# Swap by swap: an antibody Fv against a TetR family regulator

The target was a TetR family transcriptional regulator from Actinomycetota.

Target sequence, possibly a single domain (residues cited without a prefix): MLLAHALALAEARSAVAALADAANTEAASIEYERVLLQLDWLHHGIAPGITPPPQEARDVLFGIAETAIVTLGGFGVDPLELELVQDMLLAARESDRS

Starting Fv (heavy chain H: and light chain L:, each numbered sequentially): VH: QVQLQESGPGLVKPSETLSLTCTVSGFTDSVYFDHWVRQAPGKGLEWLGVINSDLLTSYNTPFTSRLTISVDTSKNQFSLKLSSVTAADTAVYYCARVEPPNKDHWGQGTLVTVSS VL: EIVLTQSPDFQSVTPKEKVTITCRASQSVIFNLHWYQQKPDQSPKLLIKHISFLQSGIPSRFSGSGSGTDFTLTINSLEAEDAATYYCQQVSSDIVTFGQGTKLEIK

Modelled complex:
């Protein structure tokens, strides 16, 4: 795995993990955890769990997650599978709005 | 708070090896990217290389034959060795640790002068 | 290698004016474009990550924009403390590069 790919994946995973930790409800947190699992599945299930400190601005965390996930397309991640991850991320955000 | 501190000799003779160590203190995540960056007097920032928490490395193209970045996890340190130095290698050397998604930590920098 | 070219190299500016610094990449960097500030005799400080995401503790007068190869750092109402050198950085490839820097001075 290239270092730039490892960085983009680490940014996506850590931002989504922070969103799961900061989610308003357990249900929204589970939806974000499903995004993590899908990212890990696309990368052969390799990575220990990361628990970064929550960030105060969920919109910033979402922005980093979204842009990092798009960036994975530059490293040969299947575009259709990546679109699924993007859709799951949006759904998790919608379940966390309120 | 994560803190980084560069250490090593401030004066190195031409043709010898420049050796610097960055000591990391404070709480840090298990996923990180450790960089060396230098800045010649009056010039811009020049990236030298990176080693990540999985020990993957990447070196800037002009330095691939002279540069080694290594870690000592028992001491929470990472190091730079630059061989065959000349006066062109005189610079302030910075270490930095990037912790995704958005944490960025820099040392204070240390001036290394290459002179007889 | 991805080359980042900043403009201008130097600008002398009046407080409270708007300042715009540009960064052009030789290839697309997607979202992996960051902005650093470096004050004299200090280490660089990250201002903006992924084109437009302002770091915690950075004043809201700083903003970033752009896409593909053309990026902009904006300071909407310059303050005296903003006198510094500004660098764009890309991390979209395994070899990280910085722009050559833009030095801002106060008139």
């Amino acid at each position: 795995m290239l270092l730039a790919h490892a960085l983009a994946l680490a940014e996506a995973r850590s931002a989504v993990a922070a969103l799961a930790d900061a989610a308003n409800t357990e249900a929204a947190s589970i939806e974000y955890e499903r995004v993590l699992l899908q990212l890990d599945w696309l990368h052969h299930g390799i990575a220990p769990g990361i628990t970064p400190p929550p960030q105060e601005a969920r919109d910033v965390l979402f922005g980093i997650a979204e842009t990092a996930i798009v960036t994975l397309g530059g490293f040969g991640v299947d575009p259709l599978e990546l679109e699924l991850v993007q859709d799951m991320l949006l759904a998790a955000r919608e379940s966390d709005r309120s | 708070q994560v803190q980084l501190q560069e250490s090593g000799p401030g004066l190195v003779k031409p043709s010898e090896t420049l050796s610097l160590t960055c000591t990391v203190s404070g709480f840090t995540d298990s996923v990180y990217f450790d960089h060396w960056v230098r800045q010649a007097p009056g010039k811009g920032l020049e990236w030298l290389g990176v080693i990540n928490s999985d020990l993957l490395t990447s070196y800037n193209t002009p330095f691939t034959s002279r540069l080694t970045i290594s870690v000592d996890t028992s001491k929470n340190q990472f190091s730079l060795k630059l061989s065959s130095v000349t006066a062109a290698d005189t610079a302030v050397y910075y270490c930095a640790r990037v912790e995704p998604p958005n944490k960025d930590h820099w040392g204070q920098g240390t001036l290394v002068t290459v002179s007889s | 290698e991805i080359v980042l070219t900043q403009s201008p190299d130097f600008q002398s500016v009046t407080p409270k004016e708007k300042v715009t610094i540009t960064c052009r990449a030789s290839q697309s960097v997607i979202f992996n474009l960051h902005w650093y500030q470096q004050k004299p005799d200090q280490s660089p400080k990250l201002l903006i990550k992924h084109i437009s995401f302002l770091q915690s503790g950075i004043p809201s007068r700083f903003s970033g924009s752009g896409s593909g190869t053309d990026f902009t750092l904006t300071i909407n109402s310059l303050e005296a403390e903003d006198a510094a050198t500004y660098y764009c950085q890309q991390v979209s490839s395994d070899i990280v590069t910085f722009g050559q820097g833009t030095k801002l001075e106060i008139k």

Every structure and outcome here came from computational prediction, not from a laboratory measurement.

## 1. Swaps at H:Ser58, H:Pro101 and L:Asn32

The first candidate put aspartate in place of H:Ser58, alanine in place of H:Pro101 and glutamate in place of L:Asn32, and was predicted to diminish binding sharply. In the starting design, H:Pro101 of CDR-H3 rested against the target's Ser14, Ala15 and Ile64, while the other two residues only grazed the surface.

The candidate had no reliable bound structure. A smaller side chain at H:101 or the two added negative charges could have been responsible. The starting Fv remained the working design.

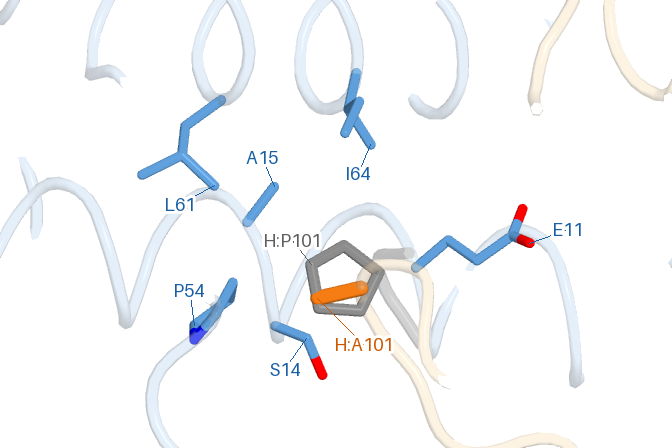
Alanine in place of H:Pro101 near target Ser14, Ala15 and Ile64, with the old side chain gray, the new one orange and target residues blue. Dashes in these pictures mark polar contacts in a single prediction; some don't hold up in repeat predictions, and the text doesn't count them.

## 2. Swaps at H:Phe33, H:Pro100 and H:Asn102

Isoleucine in place of H:Phe33, phenylalanine in place of H:Pro100 and glutamine in place of H:Asn102 together greatly diminished predicted binding. H:Phe33 in CDR-H1 had covered Leu3, Ala6, Leu7 and Ala10, a hydrophobic face of a target helix. In CDR-H3, H:Pro100 had met Ala10 and Glu11, and H:Asn102 had met Ile64.

This candidate could not be placed with confidence and was dropped. Removing one aromatic ring and inserting another nearby may have spoiled the fit, though no swap was isolated.

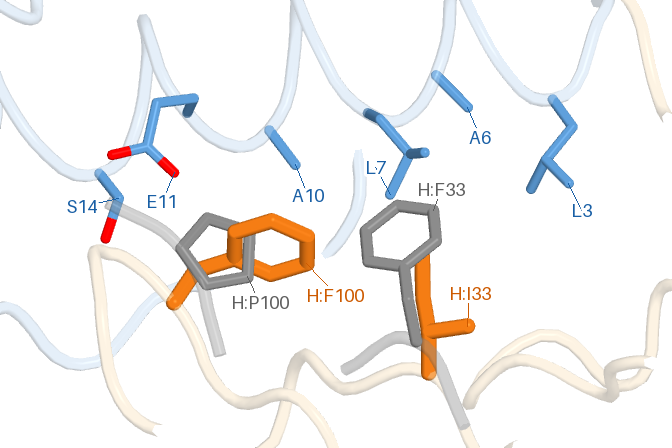
Phenylalanine in place of H:Pro100 and isoleucine in place of H:Phe33, beside target Leu3, Leu7, Ala10 and Glu11.

## 3. A swap at L:Ser92

Leucine in place of L:Ser92 was predicted to boost binding. The CDR-L3 serine had hardly reached the target's Ala4 and Phe75, whereas leucine settled against Phe75, and L:His50 gained packing with Thr67. A larger nonpolar side chain probably covered the aromatic ring better than a small hydroxyl could. This candidate became the working design.

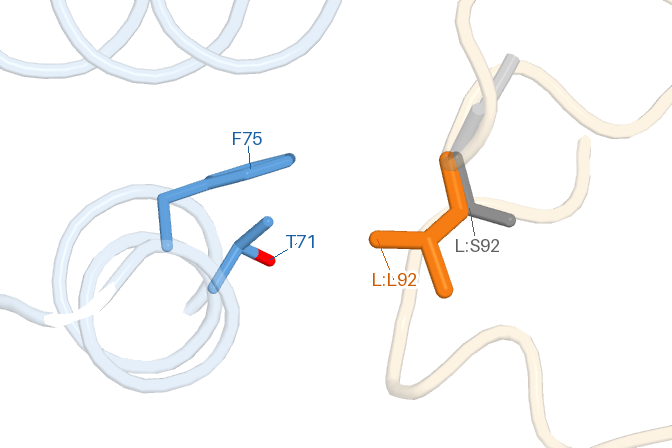
Leucine in place of L:Ser92, with target Thr71 and Phe75.

## 4. A swap at L:Asp94

With leucine in place of L:Asp94, predicted binding diminished severely. This CDR-L3 aspartate had lain against the target's Leu2 and Leu3 and hydrogen-bonded to the backbone of Leu3 and Ala4, where a helix began. Backbone NH groups in a helix's first turn lack their usual partners, and a leucine side chain cannot satisfy them. That may explain why no dependable complex emerged. The aspartate stayed.

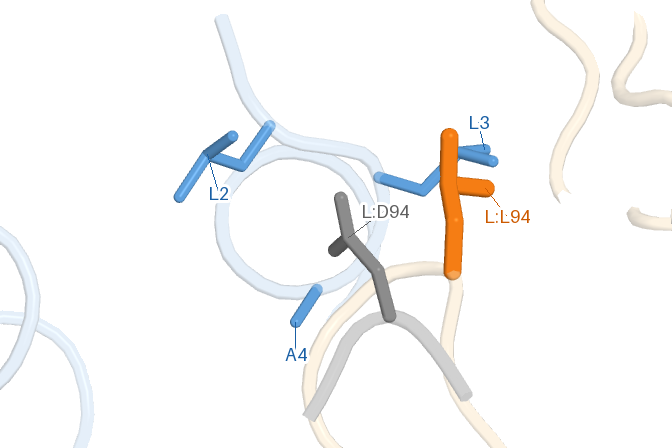
Leucine in place of L:Asp94, laid onto the earlier design's pose beside target Leu2, Leu3 and Ala4.

## 5. Another swap at L:Asp94

Asparagine in place of L:Asp94 was also predicted to diminish binding steeply, again leaving the bound arrangement uncertain. Asparagine is close to aspartate in shape, but it is neutral and trades one accepting oxygen for a donor group. The likely requirement was therefore the carboxylate itself, which suits both the backbone of Leu3 and Ala4 and the partial positive charge at a helix's start. The swap was discarded.

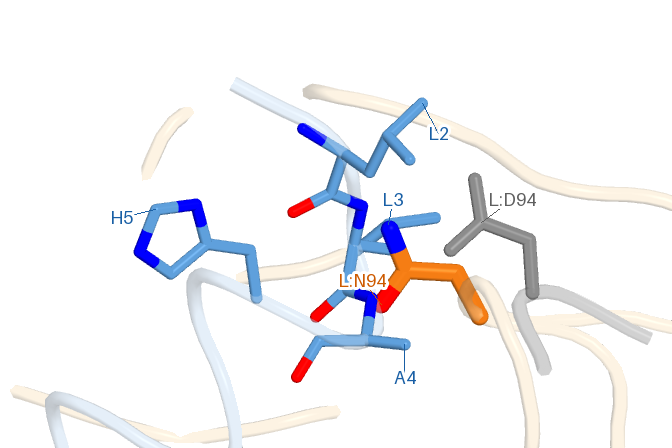
Asparagine in place of L:Asp94, overlaid on the earlier design's pose with target Leu2, Leu3, Ala4 and His5.

## 6. A swap at L:Val91

Threonine in place of L:Val91 boosted predicted binding and joined the working design. The CDR-L3 valine had packed against the target's Leu7, while threonine, similar in shape but more polar, only brushed Ala4 and Leu7. The contacts did not explain the gain.

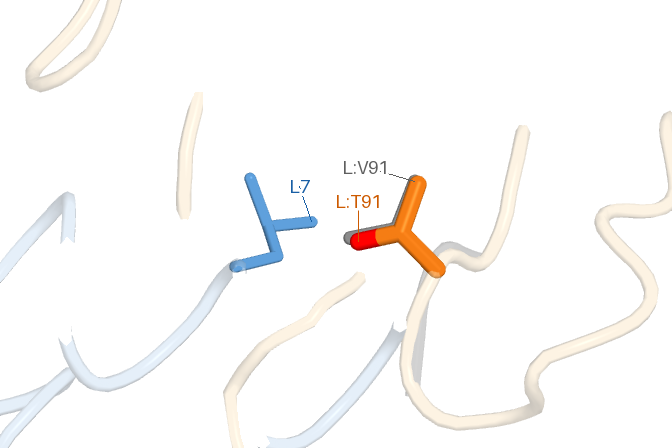
Threonine in place of L:Val91, next to target Leu7.

## 7. A swap at H:Asn52

Methionine in place of H:Asn52 left predicted binding essentially unchanged. This CDR-H2 position shifted its contact from the target's Leu3 to Ala6. Meanwhile H:Phe33 lost its own contact with Ala6, and H:Ser30 gained one with Ile50. The longer side chain seemed to redistribute packing without improving it, and it was not carried forward.

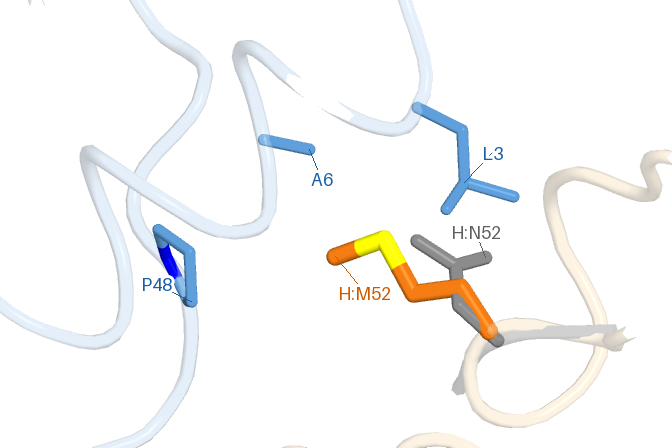
Methionine in place of H:Asn52, with target Leu3, Ala6 and Pro48.

## 8. A swap at H:Asn102

With serine in place of H:Asn102, predicted binding held roughly steady. The shorter CDR-H3 side chain gave up the target's Ile64 and only skimmed Glu56, while H:Asp29 moved its packing from Thr51 to Pro52. The asparagine's contact with Ile64 was apparently worth little, as might be expected of a polar amide against a hydrocarbon. The working design kept asparagine.

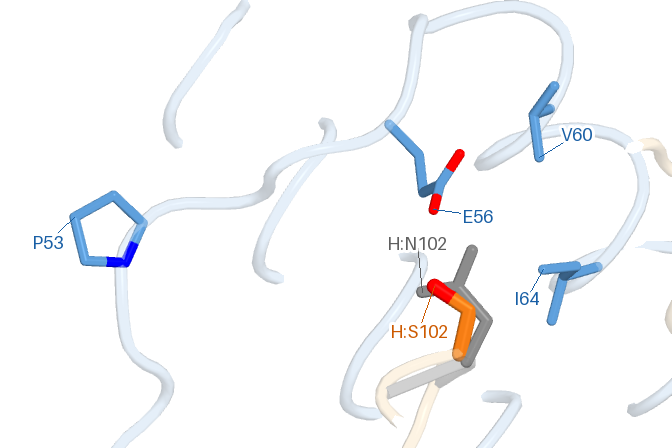
Serine in place of H:Asn102, among target Pro53, Glu56, Val60 and Ile64.

## 9. A swap at L:His50

Threonine in place of L:His50 was predicted to diminish binding. From CDR-L2, histidine had hydrogen-bonded to the target's Glu11 and Thr67 and packed against Thr67 and Ala68. Threonine retained only the Thr67 packing. Nearby, Thr71 gained a hydrogen bond from L:Asn32 but lost contact with L:Ile30.

Threonine was probably too short to bridge two polar partners as an imidazole ring can, and histidine was retained.

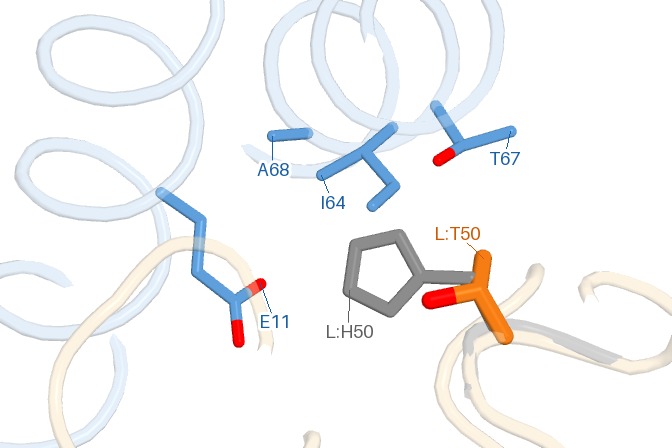
Threonine in place of L:His50, facing target Glu11, Ile64, Thr67 and Ala68.

## 10. A swap at L:Phe53

Putting glutamine in place of L:Phe53 diminished predicted binding. The CDR-L2 ring had lain across the target's Val60, Gly63 and Thr67. Glutamine touched Ile64 and formed hydrogen bonds to Thr67 and the Gly63 backbone, but H:Pro101 lost Ser14 and Ala15, and L:His50 lost Ala68.

Glycine leaves a shallow hollow on a helix that a flat ring can cover, and the new hydrogen bonds apparently could not replace that fit. Phenylalanine stayed.

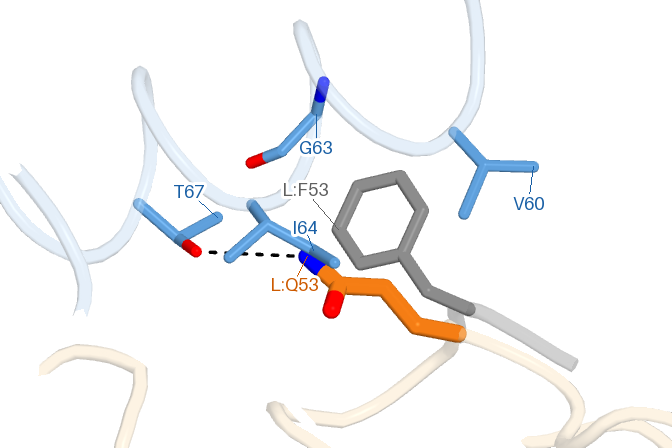
Glutamine in place of L:Phe53, with target Val60, Gly63, Ile64 and Thr67.

## 11. Swaps at H:Asp29, H:Ser58 and L:Asn32

Serine in place of H:Asp29, alanine in place of H:Ser58 and threonine in place of L:Asn32 were together predicted to boost binding. In CDR-H1, the aspartate's hydrogen bond and packing with the target's Thr51 gave way to faint contact with Thr51 and Pro52. Position H:58 in CDR-H2 remained at the fringe of Leu3. In CDR-L1, threonine packed against Thr71, which asparagine had scarcely reached.

Threonine's methyl group may have helped, as might shedding a charge, but the credit belonged to the set. All three swaps entered the working design.

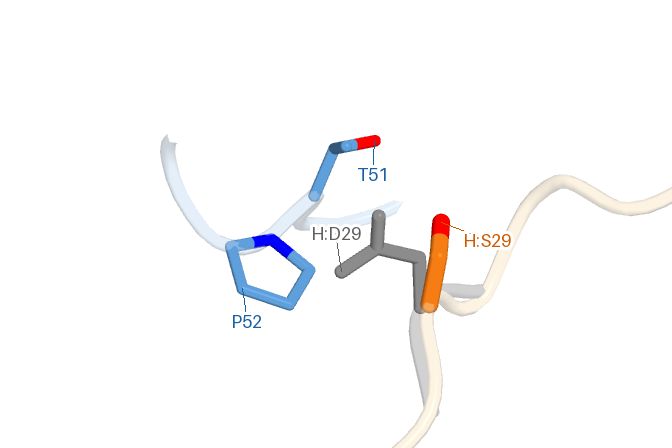
Serine in place of H:Asp29, beside target Thr51 and Pro52.

## 12. Swaps at H:Thr57, H:Asn102 and L:Asp94

This candidate combined methionine in place of H:Thr57, serine in place of H:Asn102 and phenylalanine in place of L:Asp94. Predicted binding diminished drastically, with no trustworthy bound structure, and it was dropped.

H:Thr57 in CDR-H2 had only grazed the target's Leu3. H:Asn102 had by now come to rest on Glu56, though serine there had been neutral in an earlier background. Suspicion fell mainly on losing L:Asp94's hydrogen bonds to the Leu3 and Ala4 backbone, consistent with candidates 4 and 5.

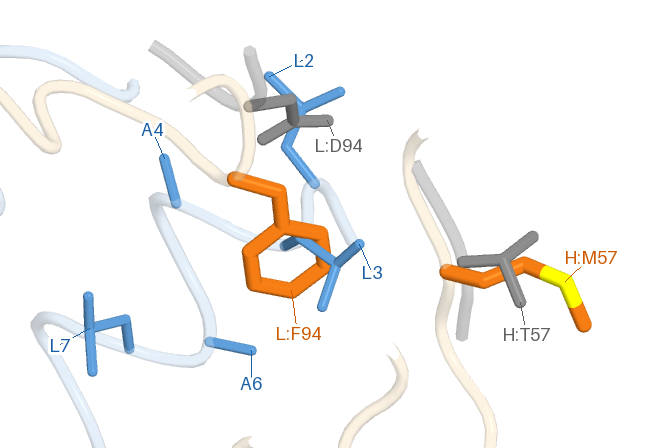
Phenylalanine in place of L:Asp94 and methionine in place of H:Thr57, laid onto the earlier design's pose near target Leu2, Leu3 and Ala4.

## 13. Swaps at H:Ser29, H:Leu56 and L:Lys49

With threonine in place of H:Ser29, phenylalanine in place of H:Leu56 and glutamate in place of L:Lys49, binding was predicted to diminish. H:Thr29 packed against the target's Pro52, and H:Phe56 preserved the CDR-H2 contact with Leu3. The framework lysine's salt bridge to Glu11 vanished, with glutamate touching Ile64 instead.

H:Asn102 gained a hydrogen bond to Glu56, but L:His50 lost its bond to Thr67, and L:Ile30 and L:Thr32 came off Thr71. Reversing the charge beside Glu11 was a plausible cause, though untested alone. None of the swaps was kept.

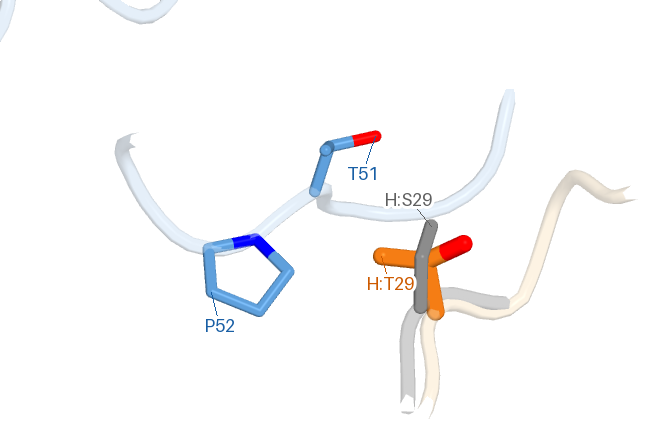
Threonine in place of H:Ser29, with target Thr51 and Pro52.

## 14. Swaps at H:Ser30, L:Phe31 and L:Ser93

Glycine in place of H:Ser30, serine in place of L:Phe31 and glycine in place of L:Ser93 jointly diminished predicted binding. CDR-H1 lost the hydrogen bond from H:Ser30 to the target's Ile50 backbone. In CDR-L1, serine still reached Thr67 but, unlike phenylalanine, missed Val70. Position L:93 stayed marginal to Ala4.

Elsewhere, L:His50 lost Ala68 and L:Phe53 lost Ile64, while the H:Pro100 backbone gained a hydrogen bond to Thr51. Smaller side chains and more flexible loops may both have contributed. The working design was unchanged.

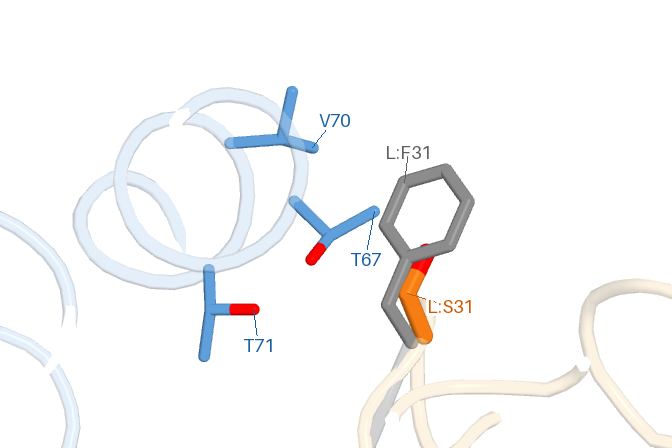
Serine in place of L:Phe31, near target Thr67, Val70 and Thr71.

## 15. A swap at H:Pro101

Leucine in place of H:Pro101 was predicted to diminish binding. It preserved proline's contacts with the target's Ser14, Ala15 and Pro54 and added a backbone hydrogen bond to Glu11. However, Glu11 lost its salt bridge with L:Lys49, H:Asn102 left Glu56, and L:Thr32 left Thr71. Proline's compact, rigid ring may have held CDR-H3 in a shape that suited the wider interface, and it remained in the working design.

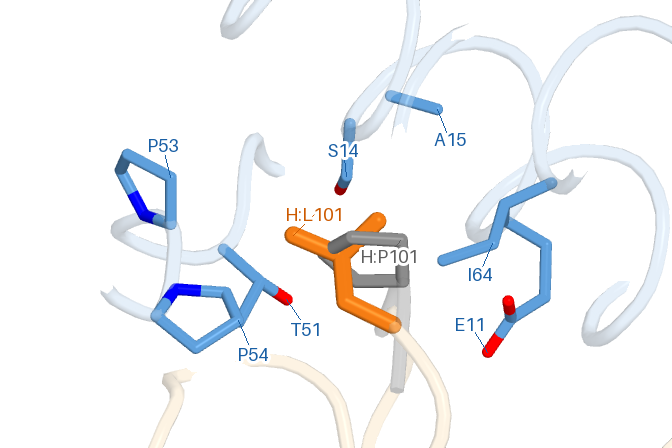
Leucine in place of H:Pro101, with target Glu11, Ser14, Ala15 and Pro54.

## 16. Swaps at H:Pro101, L:Phe53 and L:Ser56

Leucine in place of H:Pro101 returned alongside leucine in place of L:Phe53 and histidine in place of L:Ser56. The combination diminished predicted binding and was not adopted. H:Leu101 made the same contacts as in candidate 15 and also reached the target's Pro53 and Ile64. In CDR-L2, L:Leu53 kept Ile64 but lost Gly63 and Thr67, and L:His56 gave up serine's faint contact with Gln55 and Glu56.

H:Ser29 and H:Pro100 picked up Thr51, while H:Ser30, H:Asn102 and L:Thr32 lost their holds on Ile50, Glu56 and Thr71, respectively. The result fit a preference for the proline and the aromatic ring, without separating their effects.

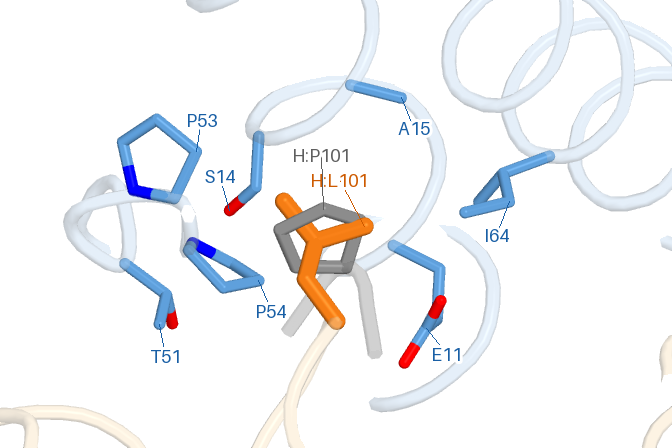
Leucine in place of H:Pro101, among target Glu11, Ser14, Ala15, Pro53, Pro54 and Ile64.

## The final design and what the predictions favor

Candidate 11 was the best overall, predicted to boost binding greatly over the start. It carried leucine in place of L:Ser92, threonine in place of both L:Val91 and L:Asn32, serine in place of H:Asp29 and alanine in place of H:Ser58. Its interface was modelled with confidence.

Final sequence: VH: QVQLQESGPGLVKPSETLSLTCTVSGFTSSVYFDHWVRQAPGKGLEWLGVINSDLLTAYNTPFTSRLTISVDTSKNQFSLKLSSVTAADTAVYYCARVEPPNKDHWGQGTLVTVSS VL: EIVLTQSPDFQSVTPKEKVTITCRASQSVIFTLHWYQQKPDQSPKLLIKHISFLQSGIPSRFSGSGSGTDFTLTINSLEAEDAATYYCQQTLSDIVTFGQGTKLEIK

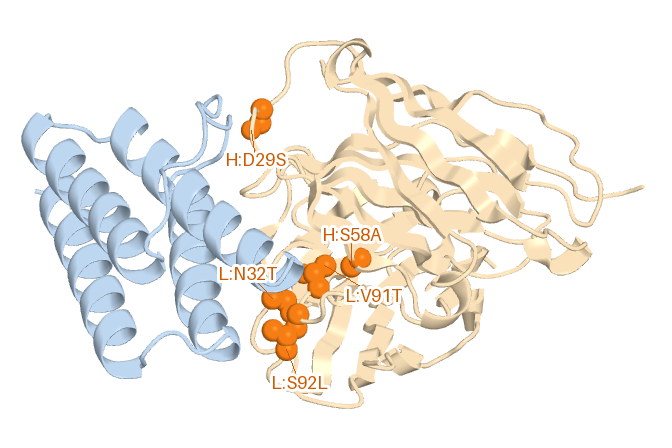
The whole final complex, with the target pale blue, the binder pale orange and side chains that differ from the start as orange spheres.

The predictions most clearly favor aspartate at L:94, facing the target's backbone at Leu3 and Ala4. Around Glu11, they favor histidine at L:50 bridging to Thr67 and, on less direct evidence, a positive charge at L:49.

For packing, they favor an aromatic ring at L:53 over Gly63, leucine at L:92 against Phe75, and proline at H:101 against Ser14 and Ala15. Threonine is preferred to valine at L:91 for reasons that remain unclear. Support for H:Phe33 on Leu3 and Leu7, H:Pro100 on Ala10, L:Phe31 on Val70 and L:Thr32 on Thr71 comes only from combined swaps. H:52 and H:102 each tolerated a substitution.

The predictions argue against neutralizing L:94, placing an acid beside Glu11, or trading the interface's rings for smaller or more flexible side chains, even when the replacement brings a new hydrogen bond.